# Mutating a nanobody against a gammaproteobacterial Ig-like domain-containing protein

The target was an Ig-like domain-containing protein from Gammaproteobacteria.

Target sequence: MNNHATRYGLWVLALSALSQPAQASTWQICRMDVRITEVVKRPYPQLQAQILKITPASATVECPEVGTTLTFTPETTDYQAPLPRRQWPGKGQSVRVDYRYLDGICKGDGNDYACRIKHYPLVDR

Starting nanobody, numbered sequentially like the target: QVQLVETGGGLVQPGGSLRLSCTASGFTLSARTTTWYRQAPGKQRELVAVIYFRGGSTNYTDSVRGRFTISRDNTKNMVYLQMNSLKPEDTAVYYCNVRFLDSWGQGTQVTVSS

Folding the sequences together gives this model.
Amino acid sequence: MNNHATRYGLWVLALSALSQPAQASTWQICRMDVRITEVVKRPYPQLQAQILKITPASATVECPEVGTTLTFTPETTDYQAPLPRRQWPGKGQSVRVDYRYLDGICKGDGNDYACRIKHYPLVDR
Amino acid sequence: QVQLVETGGGLVQPGGSLRLSCTASGFTLSARTTTWYRQAPGKQRELVAVIYFRGGSTNYTDSVRGRFTISRDNTKNMVYLQMNSLKPEDTAVYYCNVRFLDSWGQGTQVTVSS
Repeated sequence: MNNHATRYGLWVLALSALSQPAQASTWQICRMDVRITEVVKRPYPQLQAQILKITPASATVECPEVGTTLTFTPETTDYQAPLPRRQWPGKGQSVRVDYRYLDGICKGDGNDYACRIKHYPLVDR
Repeated sequence: QVQLVETGGGLVQPGGSLRLSCTASGFTLSARTTTWYRQAPGKQRELVAVIYFRGGSTNYTDSVRGRFTISRDNTKNMVYLQMNSLKPEDTAVYYCNVRFLDSWGQGTQVTVSS
């Protein structure tokens, strides 16, 4: 048996991995240190912040650029609910946001359209 | 100010080809995931093709796969959509956009009609 038969065995395993069920989209996570610059009231209350530092969760995660303005509704650390207004950071405060998003193609009525799920949990609160 | 400009649209017969161009001012397209969208009258804006910021891998909506090709030219700071085997249902205004940008250009009209 030569080395080519062994390499074909490895390729069979790779093909078996390709036969696995379609993987769900993986959360893209950008850890952002931001400074709150304003509470925007219209059309509904949101925080506006400047991004001071970004750490992607991995090298393949695309993140916004430092210095970019972020407008968001802050969420609990588990991103299951909006943060109560009394717990919102104030103008001038720096906080950490674990920005997470999933981009995808949604299907409906025979059309594909772009969709994004995104969350802005505050961490170390 | 960040701006996106779409060009290259026009009137073309079914089975024809067009190449759309996306240029940006104020940032580098090669560093950002860029997506082509289209919107026909009375319909939602839909994704057509994406080119990812690293490695340049691509993806397409099913209705254009095999007919359209998204590509990037880093030396010109441009992203392209090569559209072949055009069909009347491809008639739409085509927009490019980059990940994390909240604004849109004016788009470029593509009309496929005999």

Every structure and binding outcome here was predicted by computation, and none was measured.

## Phe100→Tyr

The first design added a hydroxyl to Phe100, in the nanobody's CDR3 loop. This ring lay against the target's Glu62, Cys63, Pro64, Tyr99 and Tyr101.

Predicted binding was weaker than for the starting sequence. No reliable binding pose emerged, so the new contacts were unknown. The site may have lacked room or a hydrogen-bond partner for the hydroxyl.

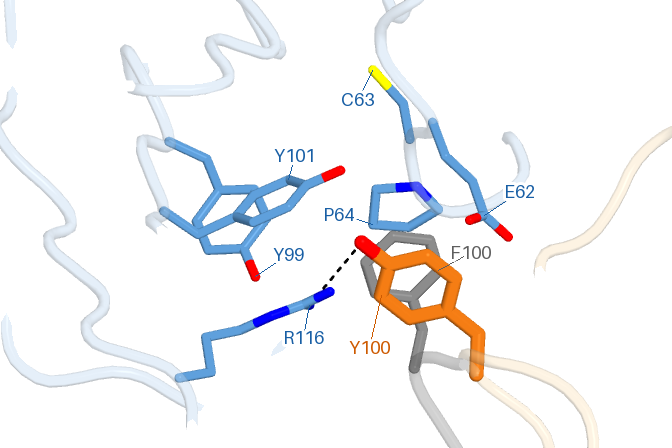
Phe100→Tyr near target Pro64, Tyr99 and Tyr101, with the old side chain gray, the new one orange and target residues blue. Dashes in these pictures mark polar contacts in a single prediction; only those that persist from model to model count as bonds in the text.

## Arg99→Tyr

Arg99, also in CDR3, formed salt bridges with the target's Glu62 and Asp103 and rested against its Tyr101, though close to the like charge of target Arg116.

With tyrosine here, predicted affinity was lower and the placement uncertain. A neutral ring cannot form salt bridges, and their loss probably outweighed any relief from repulsion.

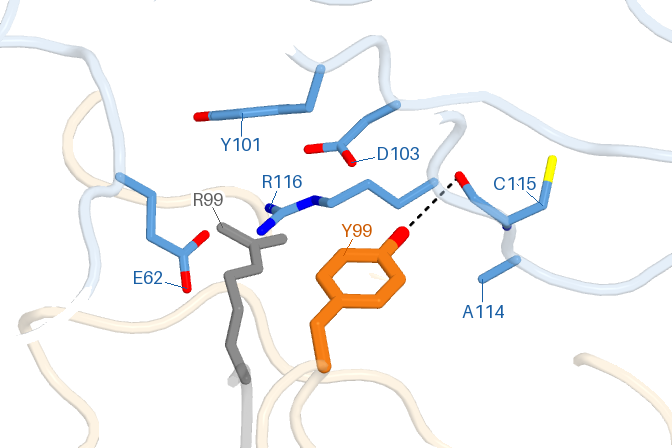
Arg99→Tyr beside target Glu62, Tyr101, Asp103 and Arg116.

## Thr33→Lys + Arg99→Val

Thr33, in CDR1, hydrogen-bonded to target Glu62 through both backbone and side chain. Arg99 paired with the same glutamate and with Asp103.

Predicted binding became much weaker, with no dependable pose. Lysine apparently could not make up for losing a short hydroxyl side chain and arginine's charge, although the mutations' separate effects were unknown.

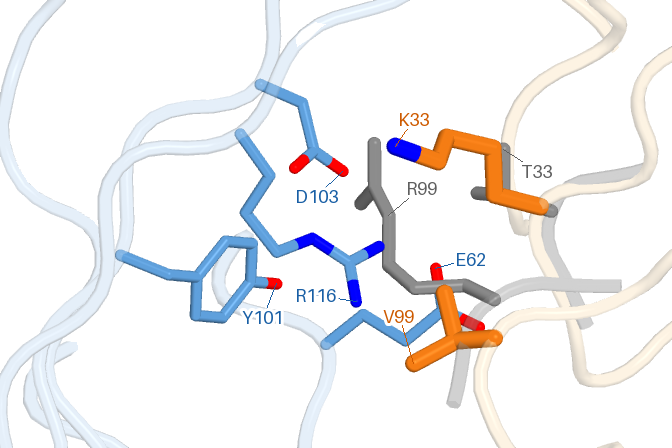
Thr33→Lys + Arg99→Val, overlaid on the parent pose near target Glu62 and Asp103.

## Phe100→Ile

This design put a branched aliphatic side chain in place of the ring that met target Pro64, Tyr99 and Tyr101.

The result was lower predicted affinity and an unresolved pose. Greasiness alone seemed insufficient, perhaps because proline and tyrosine pack well against a flat aromatic face.

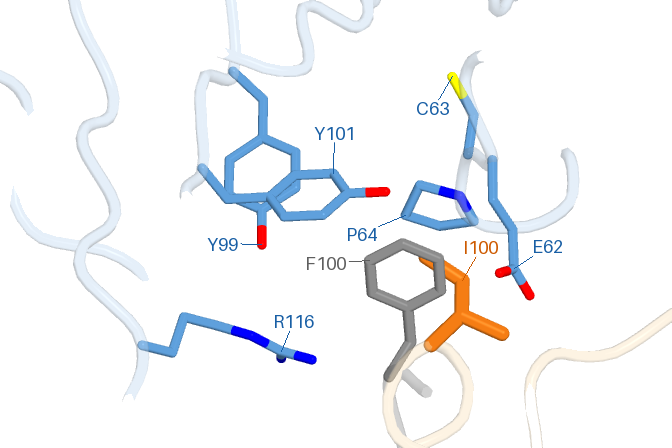
Phe100→Ile, overlaid on the parent pose near target Pro64, Tyr99 and Tyr101.

## Arg99→His

Histidine replaced the arginine that reached target Glu62 and Asp103.

Predicted affinity was far lower, and the nanobody could not be placed with confidence. Histidine is shorter and mostly uncharged at neutral pH, so it probably could not engage these acids as arginine had.

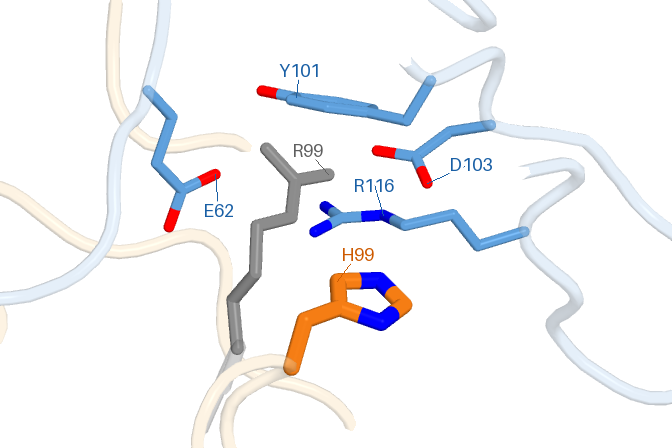
Arg99→His beside target Glu62 and Asp103.

## Arg32→Lys + Arg54→Met + Arg99→Asn

Arg32 in CDR1 formed a salt bridge with target Glu62, Arg54 in CDR2 hydrogen-bonded to the backbone of target Ala59, and Arg99 bridged Glu62 and Asp103.

This design had much weaker predicted binding and no trustworthy pose. Losing the charge at 99 fitted the earlier results, but the other mutations may have contributed.

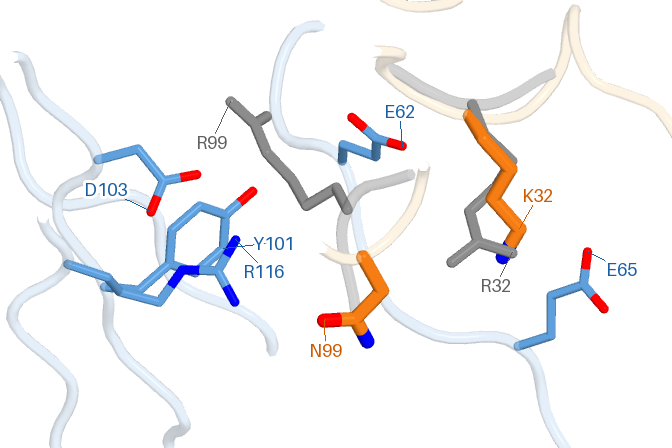
Arg32→Lys and Arg99→Asn, overlaid on the parent pose near target Glu62, Glu65 and Asp103.

## Arg54→Lys + Gly56→Phe + Leu101→Ser

Of these nanobody residues, only Arg54 had a steady contact, its hydrogen bond to target Ala59. Gly56 was in CDR2 and Leu101 in CDR3.

Predicted affinity was higher, and this design became the parent sequence. Lys54 only grazed Ala59, while Phe56 and Ser101 made no lasting target contact. The hydrogen bond thus appeared dispensable, but the mutated residues' contacts did not explain the gain.

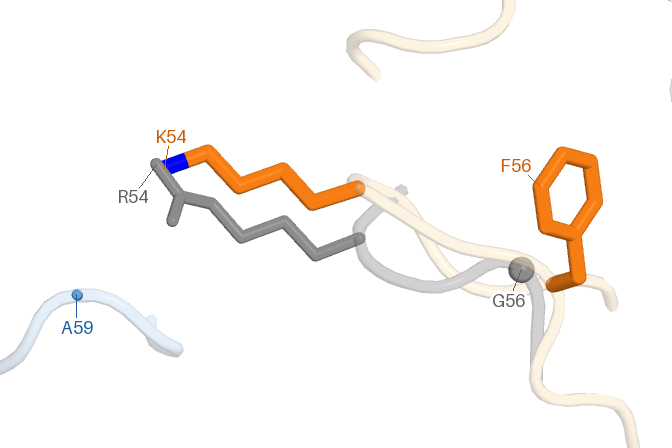
Arg54→Lys and Gly56→Phe, shown with target Ala59.

## Phe53→Arg

Phe53, in CDR2, lay along the target loop formed by Thr60, Val61 and Glu62.

Arginine gave weaker predicted binding than the parent sequence, and no clear pose. Despite the nearby glutamate, ring packing seemed to matter more here than another positive charge.

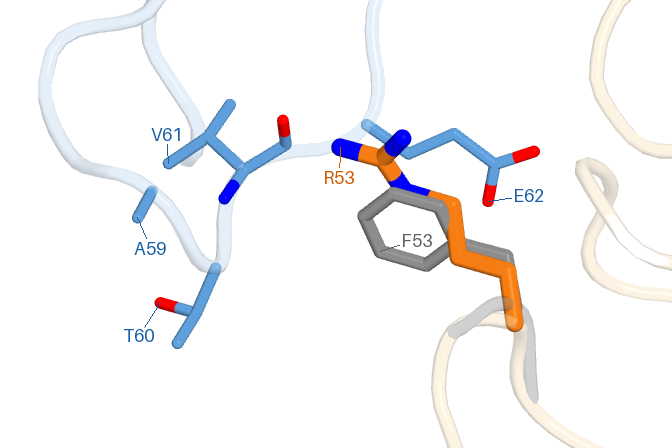
Phe53→Arg, overlaid on the parent pose near target Thr60, Val61 and Glu62.

## Arg32→Tyr

In the parent sequence, Arg32 now formed salt bridges with target Glu62 and Glu65 and hydrogen-bonded to the backbone of Cys63.

Tyrosine left predicted affinity much lower and the pose in doubt. This acidic loop probably needed a long, positively charged partner.

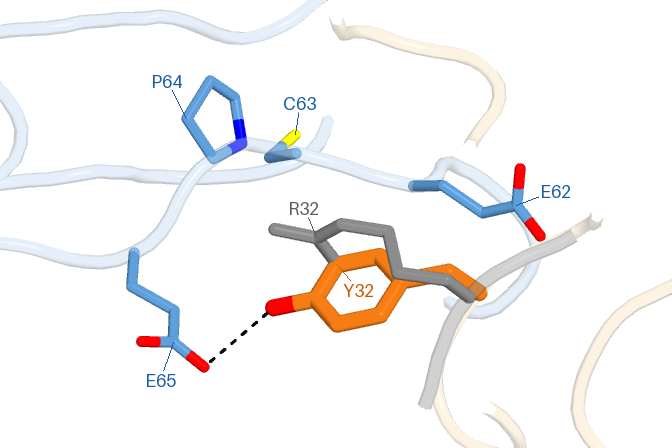
Arg32→Tyr beside target Glu62, Cys63 and Glu65.

## Phe27→Asn + Arg99→Asn

Phe27, in CDR1, only brushed target Glu65, whereas Arg99 lay against Tyr101 and paired with Glu62 and Asp103.

Predicted binding was far weaker, without a reliable pose. The short, neutral asparagine at 99 was the likelier cause, since every replacement there had accompanied a loss.

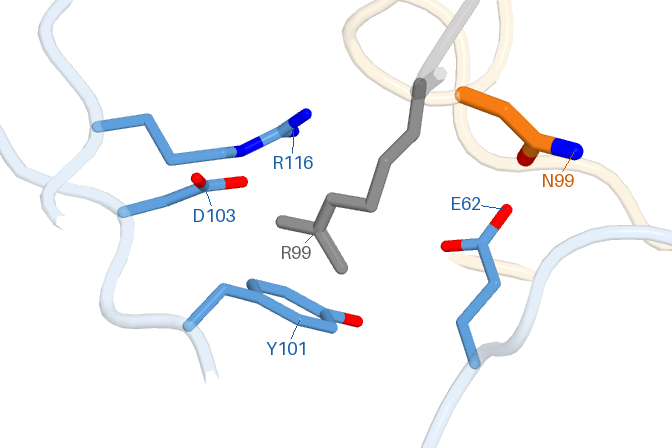
Arg99→Asn, overlaid on the parent pose near target Glu62, Tyr101 and Asp103.

## Phe100→Asn

Here a small polar amide replaced the ring contacting target Glu62, Cys63, Pro64, Tyr99, Tyr101 and now Arg116.

Much lower predicted affinity followed, and no pose was convincing. Asparagine offers neither bulk nor an aromatic face, and probably left this patch poorly covered.

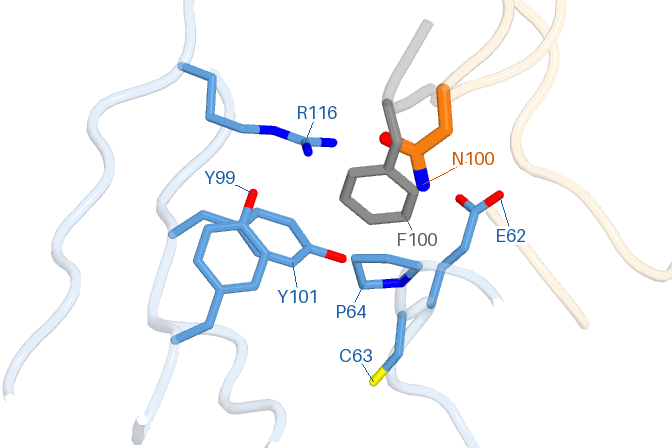
Phe100→Asn beside target Pro64, Tyr99, Tyr101 and Arg116.

## Phe53→Trp + Lys54→Trp

Phe53 rested on target Thr60, Val61 and Glu62, while Lys54 made only a glancing contact with Ala59.

The design showed far weaker predicted binding and no settled pose. Adjacent tryptophans may have crowded the target loop, though neither was tested alone.

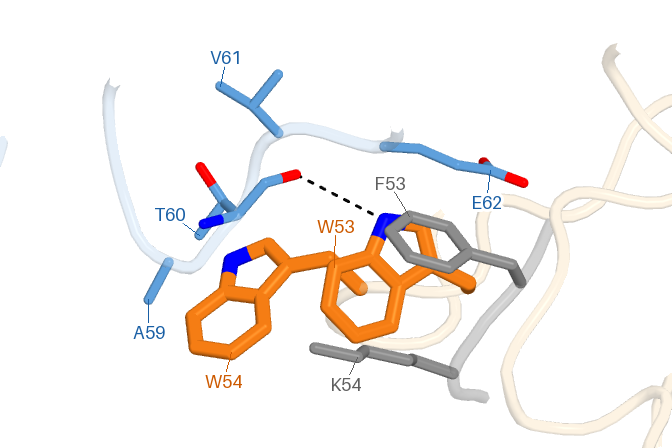
Phe53→Trp + Lys54→Trp beside target Ala59, Thr60, Val61 and Glu62.

## Asn59→Trp

The nanobody's Asn59, in CDR2, had no consistent contact with the target.

Predicted affinity was much higher with tryptophan, making this the new parent sequence. Trp59 packed against target Gln20, Ile105 and Asp112. The pose also shifted, bringing framework Glu46 against target Asn111 and framework Leu47 against Asp112. The large indole ring probably reached surface that asparagine could not, including the hydrophobic Ile105.

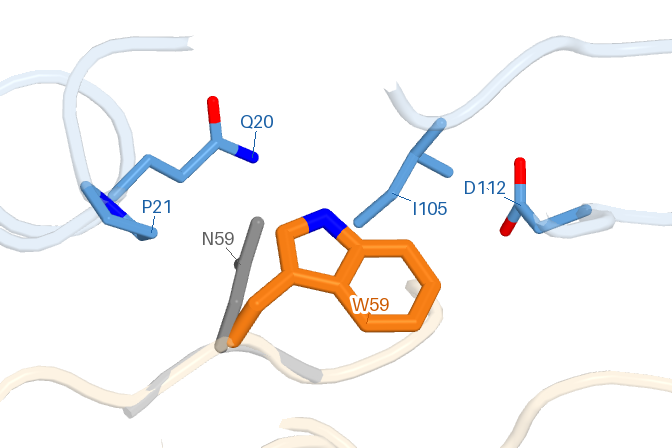
Asn59→Trp near target Gln20, Ile105 and Asp112, with the old binder overlaid on the new pose.

## Phe53→His + Thr58→Glu

Phe53 covered target Thr60, Val61 and Glu62, while Thr58, also in CDR2, had no regular target contact.

Relative to the parent sequence, predicted binding was much weaker. His53 retained only Glu62, and Glu58 found no steady partner. Phe27 gained packing on target Glu65, but Arg99 lost its packing on Asp103. The smaller, more polar ring probably covered the loop less well, although an effect of the added negative charge could not be excluded.

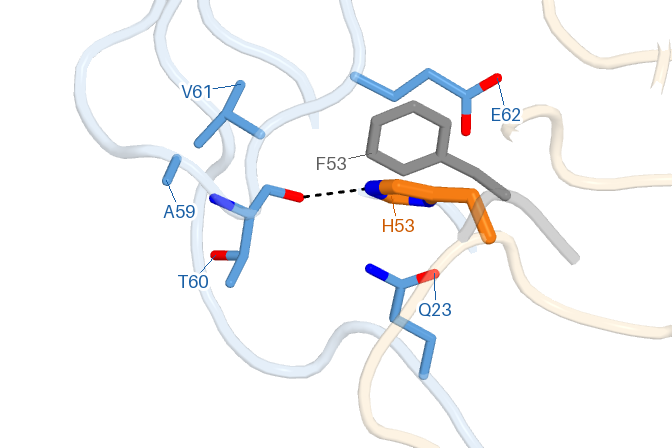
Phe53→His beside target Thr60, Val61 and Glu62.

## Phe27→Asn + Ser57→Lys

Phe27 lay just within reach of target Glu65, and Ser57, in CDR2, made no persistent contact.

This pair gave higher predicted affinity and was carried forward as the parent sequence. Neither new residue touched the target steadily, so their contacts left the gain unexplained. Tolerance of Asn27 here did support attributing the earlier Phe27→Asn + Arg99→Asn loss mainly to position 99.

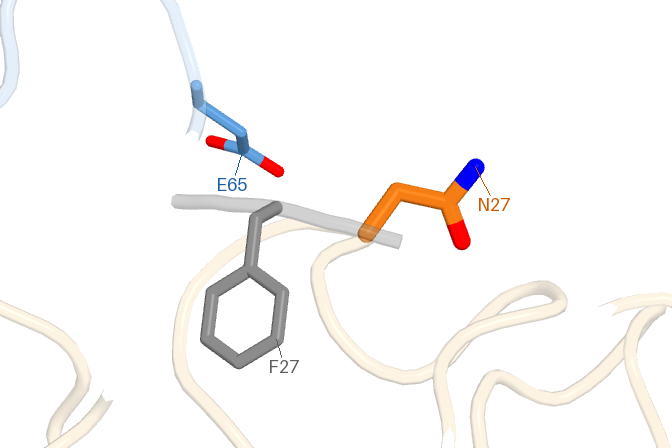
Phe27→Asn, shown with target Glu65.

## Thr33→Ile + Phe53→Tyr + Phe100→Leu

All three original residues met target Glu62: Thr33 by hydrogen bonding, Phe53 while covering Thr60 and Val61, and Phe100 within its patch around Pro64, Tyr99 and Tyr101.

Predicted affinity was far lower, and the pose was undetermined. The design removed a hydroxyl at 33, added one at 53 and lost the ring at 100, any of which could have disturbed the fit.

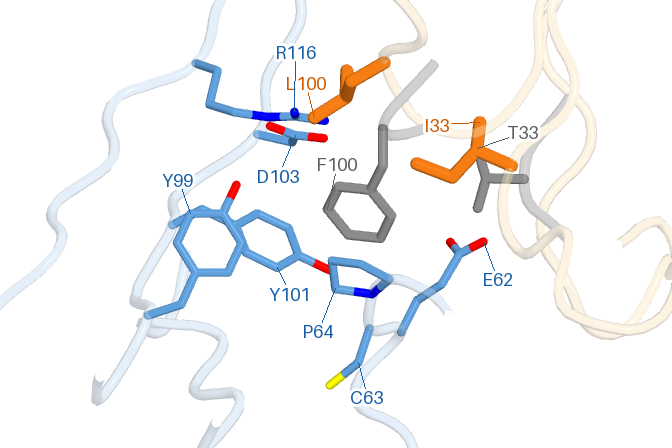
Thr33→Ile and Phe100→Leu, overlaid on the parent pose near target Glu62, Pro64 and Tyr101.

## Trp59→Ile

In the parent sequence, Trp59 lay against target Ile105 and Asp112.

Isoleucine made predicted binding much weaker. It kept the Ile105 contact but not Asp112. Framework Tyr37 gained packing on target Ala114, while Arg32 lost its salt bridge to Glu65, Arg99 its packing on Asp103, and Phe100 its contact with Arg116. These distant changes suggested that tryptophan's breadth helped seat the whole nanobody.

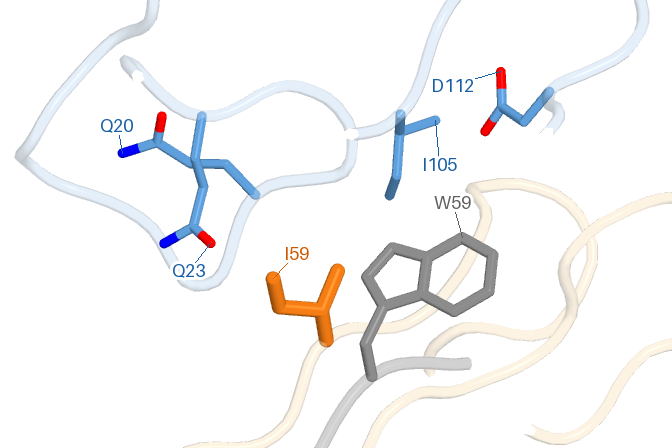
Trp59→Ile beside target Ile105 and Asp112.

## Thr33→Lys + Tyr52→Phe + Phe53→Glu

Thr33 hydrogen-bonded to target Glu62, Tyr52 in CDR2 lightly touched target Ile105, and Phe53 lined the loop from Thr60 to Glu62.

Predicted affinity was much lower, with no credible pose. Glu53 both removed a ring and may have repelled target Glu62, but its effect could not be separated from the others.

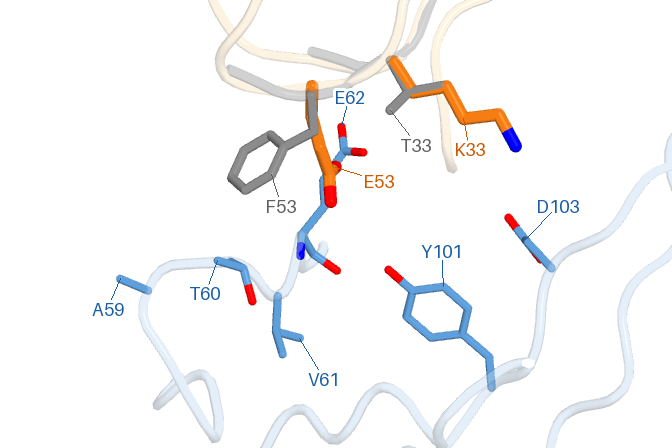
Thr33→Lys and Phe53→Glu, overlaid on the parent pose near target Thr60, Val61 and Glu62.

## The resulting design

The best design carried Phe27→Asn + Arg54→Lys + Gly56→Phe + Ser57→Lys + Asn59→Trp + Leu101→Ser. Its interface was modelled with confidence, and its predicted binding was much stronger than that of the starting nanobody.

Final sequence: QVQLVETGGGLVQPGGSLRLSCTASGNTLSARTTTWYRQAPGKQRELVAVIYFKGFKTWYTDSVRGRFTISRDNTKNMVYLQMNSLKPEDTAVYYCNVRFSDSWGQGTQVTVSS

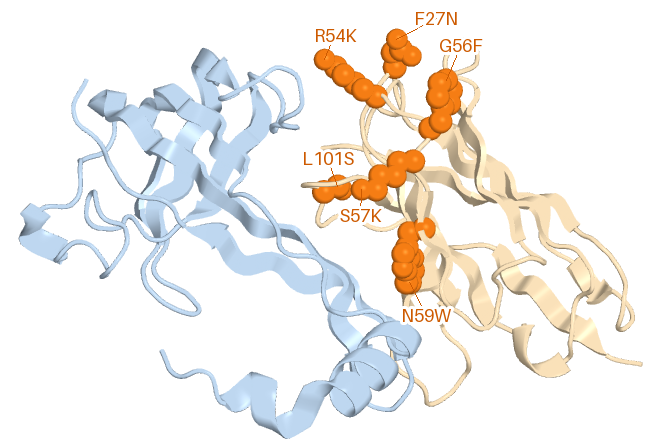
The final complex, with the target pale blue, the binder pale orange and side chains that differ from the start as orange spheres.

## What this target wants from a binder

The predictions favored long, positively charged side chains facing the target's acids: Arg99 against Glu62 and Asp103, and Arg32 against Glu65. They also favored keeping Thr33 hydrogen-bonded to Glu62, although it was never mutated alone.

Three aromatic positions carried much of the modelled packing. Phenylalanine was preferred at 100, against target Pro64, Tyr99 and Tyr101, and at 53, along target Thr60 to Glu62. Position 59 favored tryptophan, broad enough to span target Ile105 and Asp112. Framework Glu46, Leu47 and Thr61 added contacts around target Asn111 to Ala114, but went untested.

Positions 27, 54, 56, 57 and 101 tolerated the substitutions carried forward, with no clear individual benefit. The predictions argued against neutralizing Arg32 or Arg99, shrinking Trp59, or replacing Phe53 or Phe100, where even adding a hydroxyl at 100 lowered predicted affinity.